# Mutating a minibinder against a DUF86 protein

The binder covers a mostly helical surface of a DUF86 domain-containing protein from Betaproteobacteria, where aromatic and aliphatic side chains lie among threonines and charged residues.

Target sequence: MSLDNDKSLIYLQYMQQAINDILEHTHNLTYEAFVKDKAKRQATQLNFIILGENAGRLLNQKDKFKDIEEIFKLSKTMRNFITHQYEDVSLTLIYATAKTDIPDLQIVINKLVKSLHQTPPDPEMEI

Starting minibinder, 64 residues: SAKEGYRRVFIAGMFIFELELFDEAEAILRRLARHPDPDIRAIANFLLPKLEEARERKARRERQ

A model of the two together, with the target as the first chain:
């Protein structure tokens, strides 16, 4: 049981760190300030790629994460847009996502990480 | 709300660059240019010329 959770926990922890870094680099910045800050925009682009890759790995674990599948698909889709679109397009979509969906995803990922650390699923729990 | 405005920014971006629905994107962006949040207005004004560039790129592609 706990061995199956080890890889999922690792992927969730990579997502958790990427999410935290995205929010740190976009928090309290206007779009104009974000676009002008090469270090923050490049770090944010990289963290969206990391986020999407690990979301894709969790989706390959199929039925385990069906309840939040749409959120993980969004993360993977954003990674694809970053690699296939003009830079100014991807920066706009990245910034808009950071202001909307990333905080919601943070809540979900934090709960999943906490659950796997503290309360392992065990149907043999004694009464 | 500001969160709803950013969602509409994302939708407009998808309409311009993925779906090529330029009239629909323009309608969204012109409304966002009057949004109470100045950051959202700035993004809308940034995207409007990008919309026109994308519209022109599609027109050139379809003539060839």
């Amino acid at each position: 049981m706990s061995l199956d959770n080890d890889k999922s926990l690792i992927y969730l922890q990579y997502m958790q760190q990427a999410i935290n870094d995205i929010l740190e680099h976009t928090h309290n910045l206007t779009y104009e300030a974000f676009v002008k800050d090469k270090a923050k925009r490049q770090a944010t682009q990289l963290n969206f790629i990391i986020l999407g890759e690990n979301a894709g790995r969790l989706l390959n674990q199929k039925d385990k994460f069906k309840d939040i599948e749409e959120i993980f698909k969004l993360s993977k889709t954003m990674r694809n847009f970053i690699t296939h679109q003009y830079e100014d397009v991807s920066l706009t979509l990245i910034y808009a996502t950071a202001k909307t969906d990333i905080p919601d995803l943070q809540i979900v990922i934090n709960k999943l990480v906490k659950s796997l650390h503290q309360t392992p699923p065990d149907p043999e729990m004694e009464i | 709300s500001a969160k709803e405005g950013y969602r509409r920014v994302f939708i407009a971006g998808m309409f311009i660059f993925e779906l090529e629905l330029f009239d629909e994107a323009e309608a969204i962006l012109r409304r966002l240019a009057r949004h109470p949040d100045p950051d959202i207005r700035a993004i809308a004004n940034f995207l409007l010329p990008k919309l026109e560039e994308a519209r022109e790129r599609k027109a050139r592609r379809e003539r060839q």

Binder helix 1 runs along the target from Phe81 to Asp104, while helix 3 meets target residues including Tyr31, Asp88 and Thr92. Every structure and outcome here is computed rather than measured. Each mutant is built on, and compared with, the best design so far, called the current lead.

## F10L

Phe10, on binder helix 1, rests against target Met78 and Leu93. With F10L, predicted binding improves over the starting design, and this mutant becomes the current lead.

Leu10 keeps Leu93 and trades Met78 for Ala96 and Thr97, while binder Tyr6 gains target Ala96 and Thr100. The smaller side chain may let the helix settle more snugly.

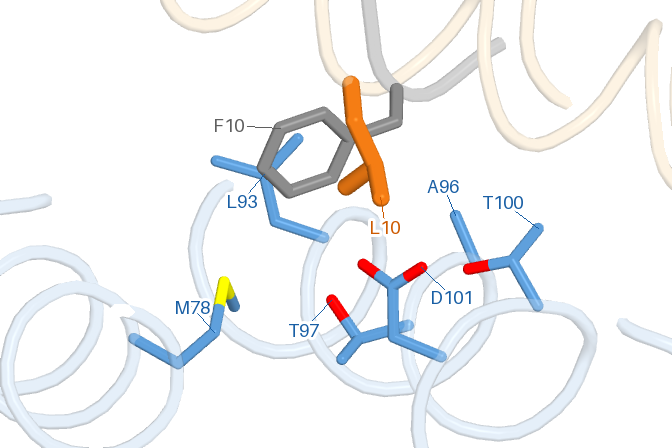
F10L, with the old side chain in gray, the new one in orange, and target residues including Met78, Leu93 and Ala96 in blue. Throughout, dashed lines are the polar contacts of just the one model drawn; the text follows the consensus of the predictions, so the two can differ.

## V9A

The neighboring binder residue, Val9, contacts target Ala96. Once V9A is in the sequence, affinity is expected to be lower, so valine stays.

Ala9 loses Ala96 and only grazes target Leu93, probably because a lone methyl group cannot span the gap.

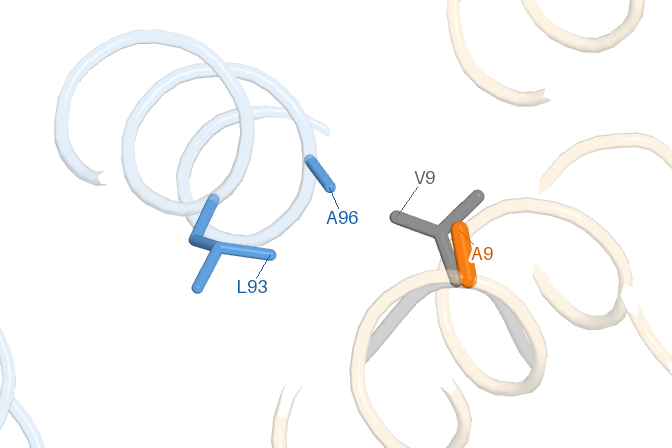
V9A beside target Leu93 and Ala96.

## Y6W

Tyr6, on binder helix 1, lies against target Tyr95, Ala96, Lys99 and Thr100. Swapped into the current lead, Y6W severely impairs modelled binding and is dropped.

Trp6 loses Thr100, and binder Asp39 loses its hydrogen bond to target Tyr95. The larger ring system may disturb the fit of both binder helices.

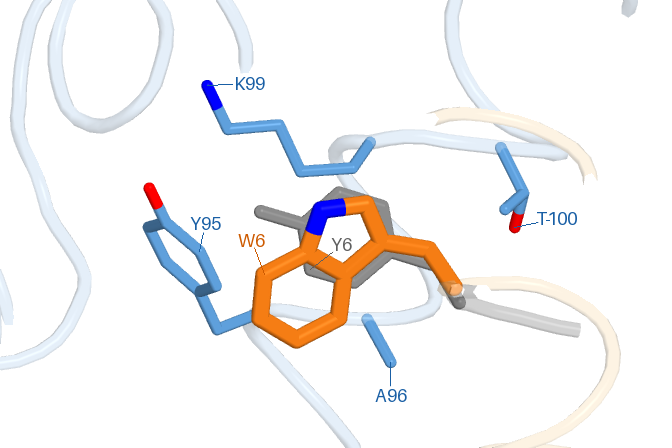
Y6W among target Tyr95, Ala96, Lys99 and Thr100.

## L47N

On binder helix 3, Leu47 touches target Thr92. With L47N, predicted binding deteriorates sharply versus the current lead, which keeps leucine.

Asn47 still touches Thr92 and adds a hydrogen bond to it, but binder Phe46 loses that threonine. The new bond probably does not repay the cost of stripping water from an amide.

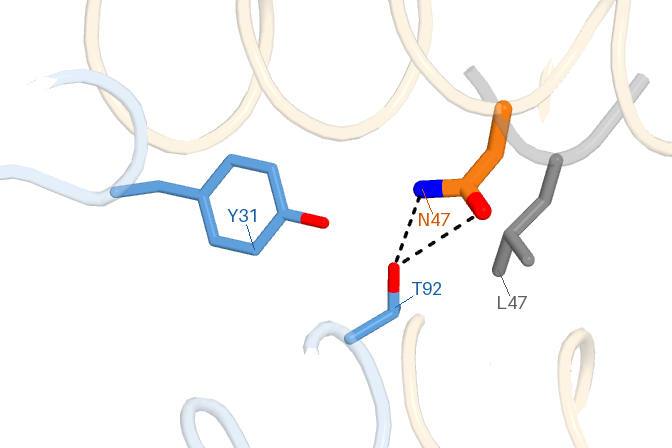
L47N near target Tyr31 and Thr92.

## D39E

Asp39, on binder helix 3, sits against target Thr30 and Tyr31 and hydrogen-bonds to the Tyr31 backbone and to Tyr95. Once D39E is in place, computed affinity is much lower, so aspartate is retained.

Glu39 makes the same interactions, so its contacts do not explain the drop. Accommodating an extra methylene may introduce strain.

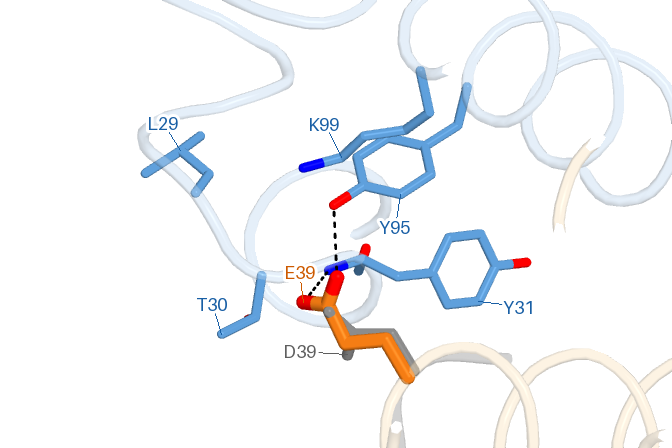
D39E with target Thr30, Tyr31 and Tyr95.

## Y6F

This mutation removes the hydroxyl from binder Tyr6, which meets target Tyr95, Ala96, Lys99 and Thr100. Introduced into the current lead, Y6F does not appreciably alter predicted binding, and tyrosine stays.

Phe6 touches the same residues, suggesting that the ring matters more than the hydroxyl.

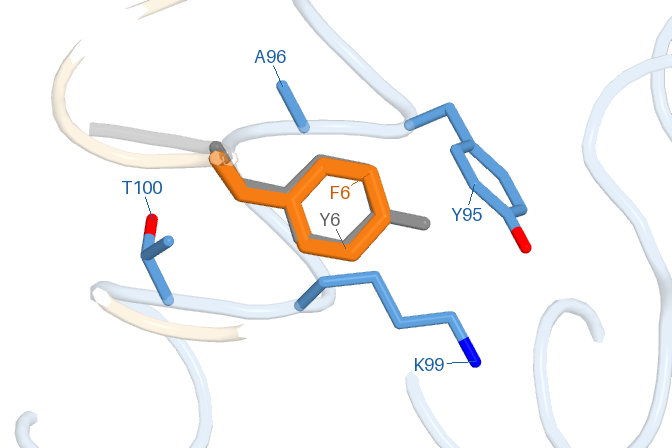
Y6F alongside target Tyr95, Ala96, Lys99 and Thr100.

## G13A

Gly13, on binder helix 1, scarcely reaches target Leu93. With G13A, modelled binding improves, and the current lead becomes F10L+G13A.

Ala13 now rests on Leu93, although binder Leu47 loses target Thr92. The methyl plausibly fills a small gap, and alanine also favors a helix more than glycine does.

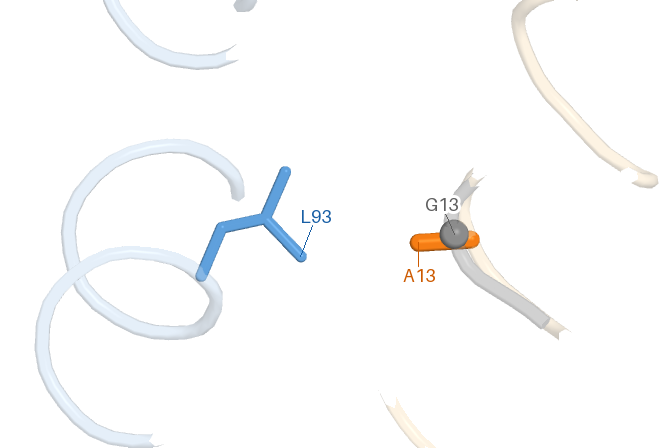
G13A next to target Leu93.

## F46M

Phe46, on binder helix 3, covers target Asp88, Val89 and Thr92. Once F46M is in the sequence, affinity is predicted to be far lower, and the mutation is set aside.

Met46 keeps Asp88 and Thr92 but loses Val89. A narrow, flexible chain probably covers this patch less well than a flat ring.

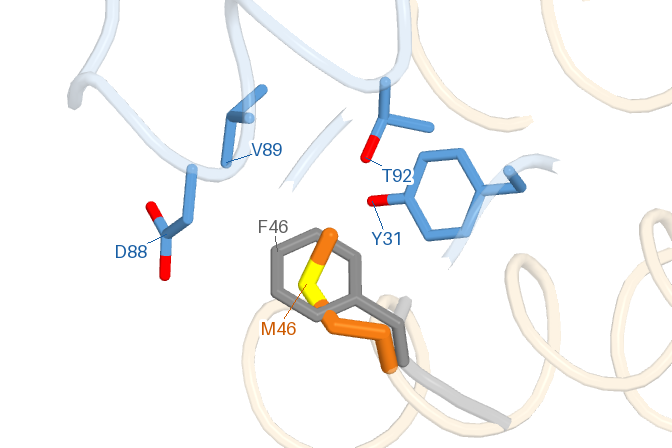
F46M with target Asp88, Val89 and Thr92.

## F17N

Phe17, on binder helix 1, contacts target Gln85, in a loop, and Val89. Swapped into the current lead, F17N impairs computed binding and is not kept.

Asn17 touches target Val89 and Leu93 but no longer Gln85, and binder Tyr6 loses target Ala96 and Thr100. A short amide seems a poor substitute for the ring's reach and broad face.

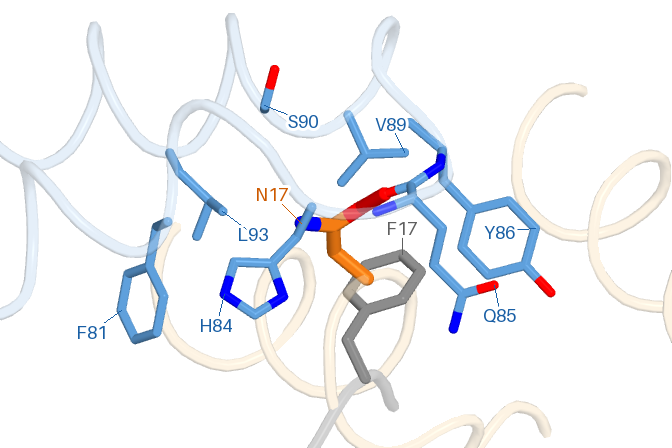
F17N near target Gln85, Val89 and Leu93.

## I43E

Ile43, on binder helix 3, nestles against target Tyr31 and Thr92. With I43E, predicted binding deteriorates greatly, so isoleucine remains.

The mutant cannot be placed reliably on the target, leaving its contacts unknown. A likely difficulty is burying a charge in a spot suited to a branched hydrocarbon.

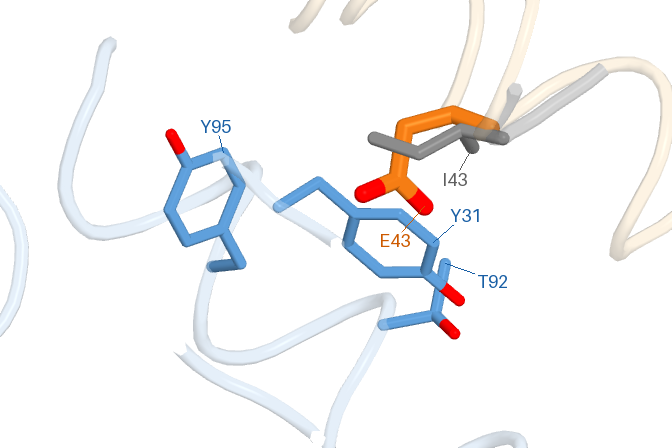
I43E laid onto the earlier design's pose, with target Tyr31, Thr92 and Tyr95.

## E18R

Glu18, on binder helix 1, only brushes target Phe81. Once E18R is in the sequence, expected affinity is higher, and the current lead becomes F10L+G13A+E18R.

Arg18 itself just skims target Thr77 and Phe81, but binder Met14 and Phe17 both gain contact with Phe81. The benefit may come through these neighbors, or from a charge better suited to a site with several aspartates.

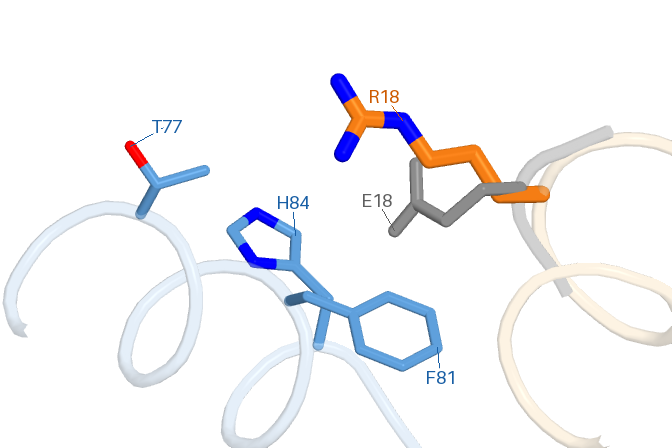
E18R beside target Thr77, Phe81 and His84.

## Y6V

Valine replaces binder Tyr6, which still spans target Tyr95, Ala96, Lys99 and Thr100. Placed in the current lead, Y6V strongly impairs predicted binding and is discarded.

No dependable bound arrangement emerges. Valine is probably too short to stand in for the ring, and its branching near the backbone is less favorable in a helix.

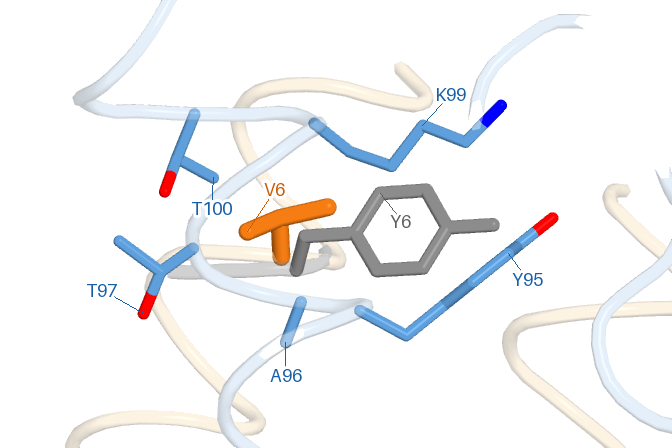
Y6V overlaid on the earlier design's pose, with target Tyr95, Ala96, Lys99 and Thr100.

## A13F

Binder Ala13 now touches target Phe81 and Leu93. With A13F, modelled binding deteriorates markedly versus the current lead, which keeps alanine.

Phe13 contacts target Val89 and Leu93, while binder Leu10 loses Leu93 and binder Phe17 loses Phe81. A space that welcomes a methyl apparently cannot take a ring without displacing its neighbors.

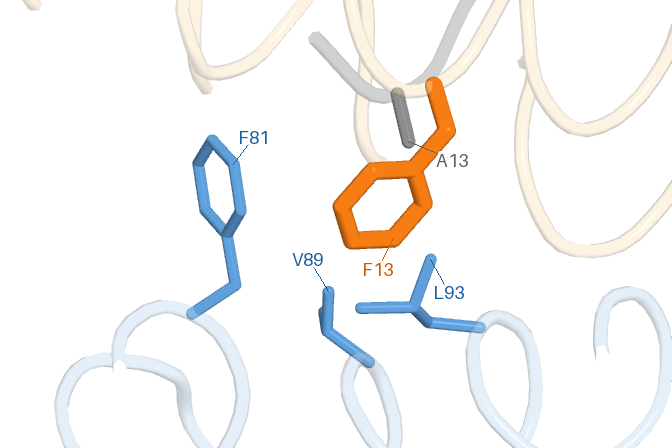
A13F among target Phe81, Val89 and Leu93.

## Y6L

Leucine replaces binder Tyr6, the residue facing target Tyr95, Ala96, Lys99 and Thr100. Once Y6L is present, computed affinity is lower, and the current lead stands.

Leu6 holds Ala96 and Lys99 but misses Tyr95 and Thr100. It seems to supply only part of the ring's nonpolar surface.

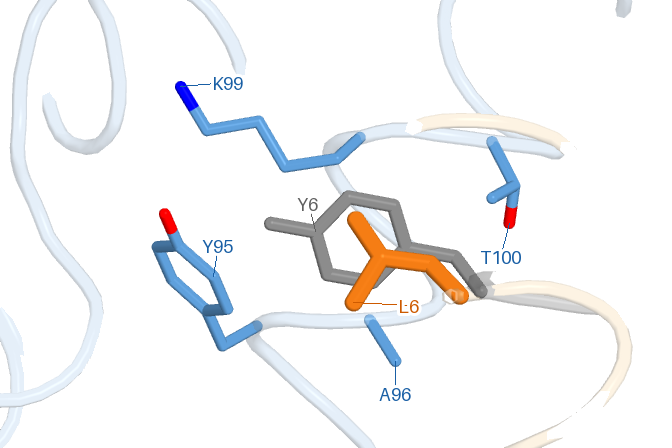
Y6L with target Tyr95, Ala96, Lys99 and Thr100.

## L10Y

Binder Leu10 sits on target Leu93 and Ala96. Swapped into the current lead, L10Y is predicted to impair binding severely, so leucine stays.

Tyr10 retains only Leu93, and binder Tyr6 and Val9 also lose Ala96. Together with F10L, this suggests that an aromatic ring here props the helix away from the target.

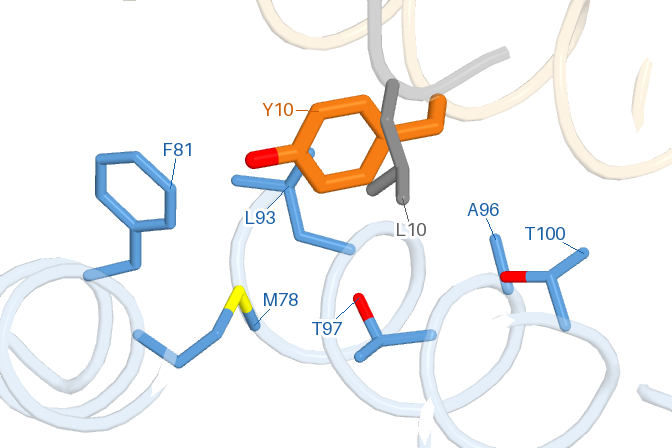
L10Y near target Met78, Leu93 and Ala96.

## Y6T

This mutation puts a small polar residue in place of binder Tyr6, which lies across target Tyr95, Ala96, Lys99 and Thr100. With Y6T, predicted binding falls far below that of the current lead, and tyrosine is kept.

The mutant's position on the target is uncertain. Threonine is short and branched like valine, and probably leaves the same surface uncovered.

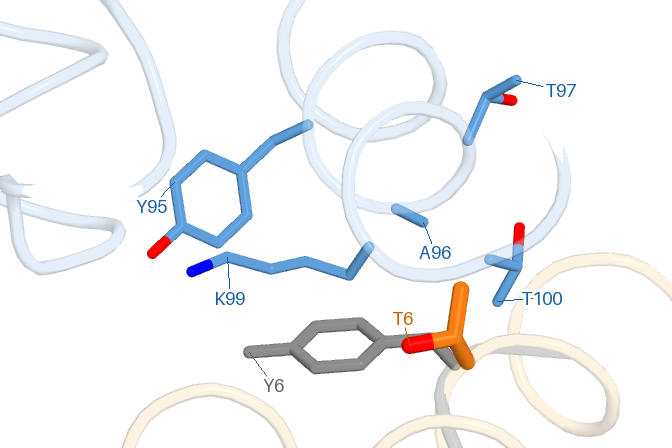
Y6T superimposed on the earlier design's pose, with target Tyr95, Ala96, Lys99 and Thr100.

## I43M

Binder Ile43 contacts target Tyr31 and Thr92. Once I43M is in the sequence, affinity is expected to be much lower, and the mutation is dropped.

Met43 keeps both partners and adds target Tyr95, so the contacts do not account for the loss. Since glutamate also fares badly, isoleucine's compact, branched shape may matter as well as its nonpolar character.

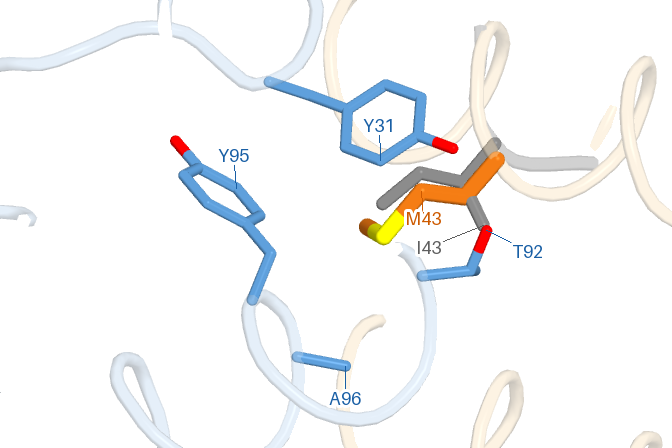
I43M beside target Tyr31, Thr92 and Tyr95.

## R7L

Arg7, on binder helix 1, forms a salt bridge with target Asp101. Introduced into the current lead, R7L greatly impairs modelled binding, so arginine remains.

The predicted complex is too uncertain to read contacts from. Leucine cannot form a salt bridge, and that charge pair may help position this end of the helix.

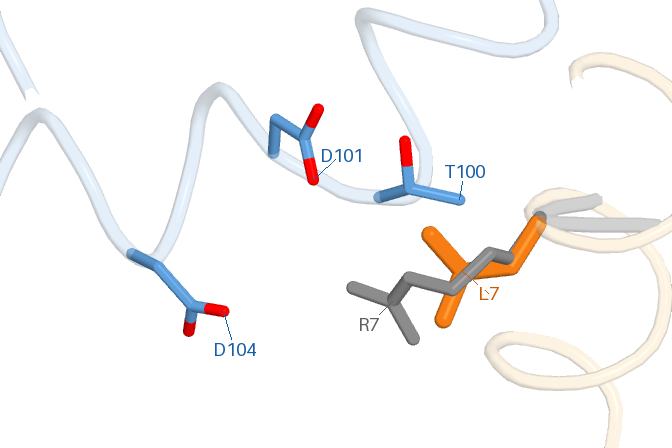
R7L laid onto the earlier design's pose, with target Thr100, Asp101 and Asp104.

## F17I

Binder Phe17 now lies against target Phe81, Gln85 and Val89. With F17I, predicted binding deteriorates steeply, and phenylalanine is retained.

Ile17 keeps Phe81 and Val89 and trades Gln85 for Tyr86, while binder Ala13 and Met14 lose Phe81. Both polar and nonpolar replacements lose Gln85, which suggests that the ring's shape and reach matter.

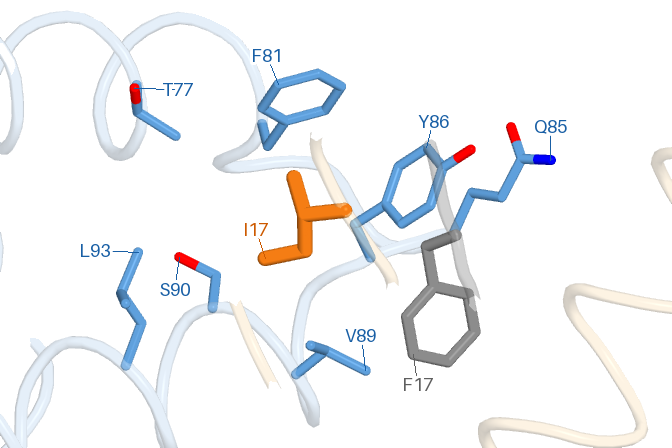
F17I among target Phe81, Gln85, Tyr86 and Val89.

## The final design

The best design overall is F10L+G13A+E18R. It has a confidently modelled interface and is predicted to bind far better than the starting design.

Final sequence: SAKEGYRRVLIAAMFIFRLELFDEAEAILRRLARHPDPDIRAIANFLLPKLEEARERKARRERQ

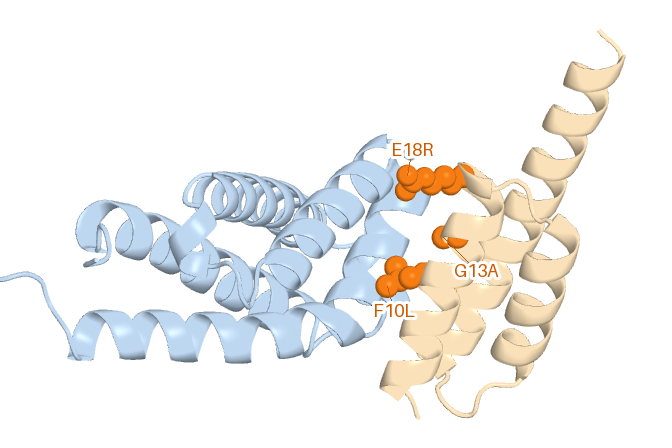
The whole final complex, with the target in pale blue, the binder in pale orange, and the side chains changed by F10L+G13A+E18R as orange spheres.

## What this target wants from a binder

Along binder helix 1, the predictions favor closely sized nonpolar side chains against target Phe81, Leu93 and Ala96: valine at position 9, leucine at 10 and alanine at 13. Aromatic rings flank them, with tyrosine or phenylalanine at 6 and phenylalanine at 17. Arginine is favored at 7, where it pairs with target Asp101, and over glutamate at 18, where the effect may be indirect.

On binder helix 3, they favor aspartate at 39 for hydrogen bonds to the target's Tyr31 backbone and Tyr95, isoleucine at 43 against Tyr31 and Thr92, and phenylalanine at 46 over Asp88, Val89 and Thr92. Leucine is preferred to asparagine at 47, though it no longer rests on the target in the final model. Binder Lys3 and Lys50 form modelled salt bridges with target Asp104 and Asp88, respectively, but no mutant tests them.

The predictions disfavor aromatic bulk at binder positions 10 and 13, trimming Val9, tryptophan or non-aromatic residues at 6, and removing the rings at 17 and 46. They also weigh against losing the charge at 7, lengthening Asp39, and putting a charged or more flexible chain at 43. Across this surface, they favor side chains that fit without disturbing their neighbors over those that merely add a contact.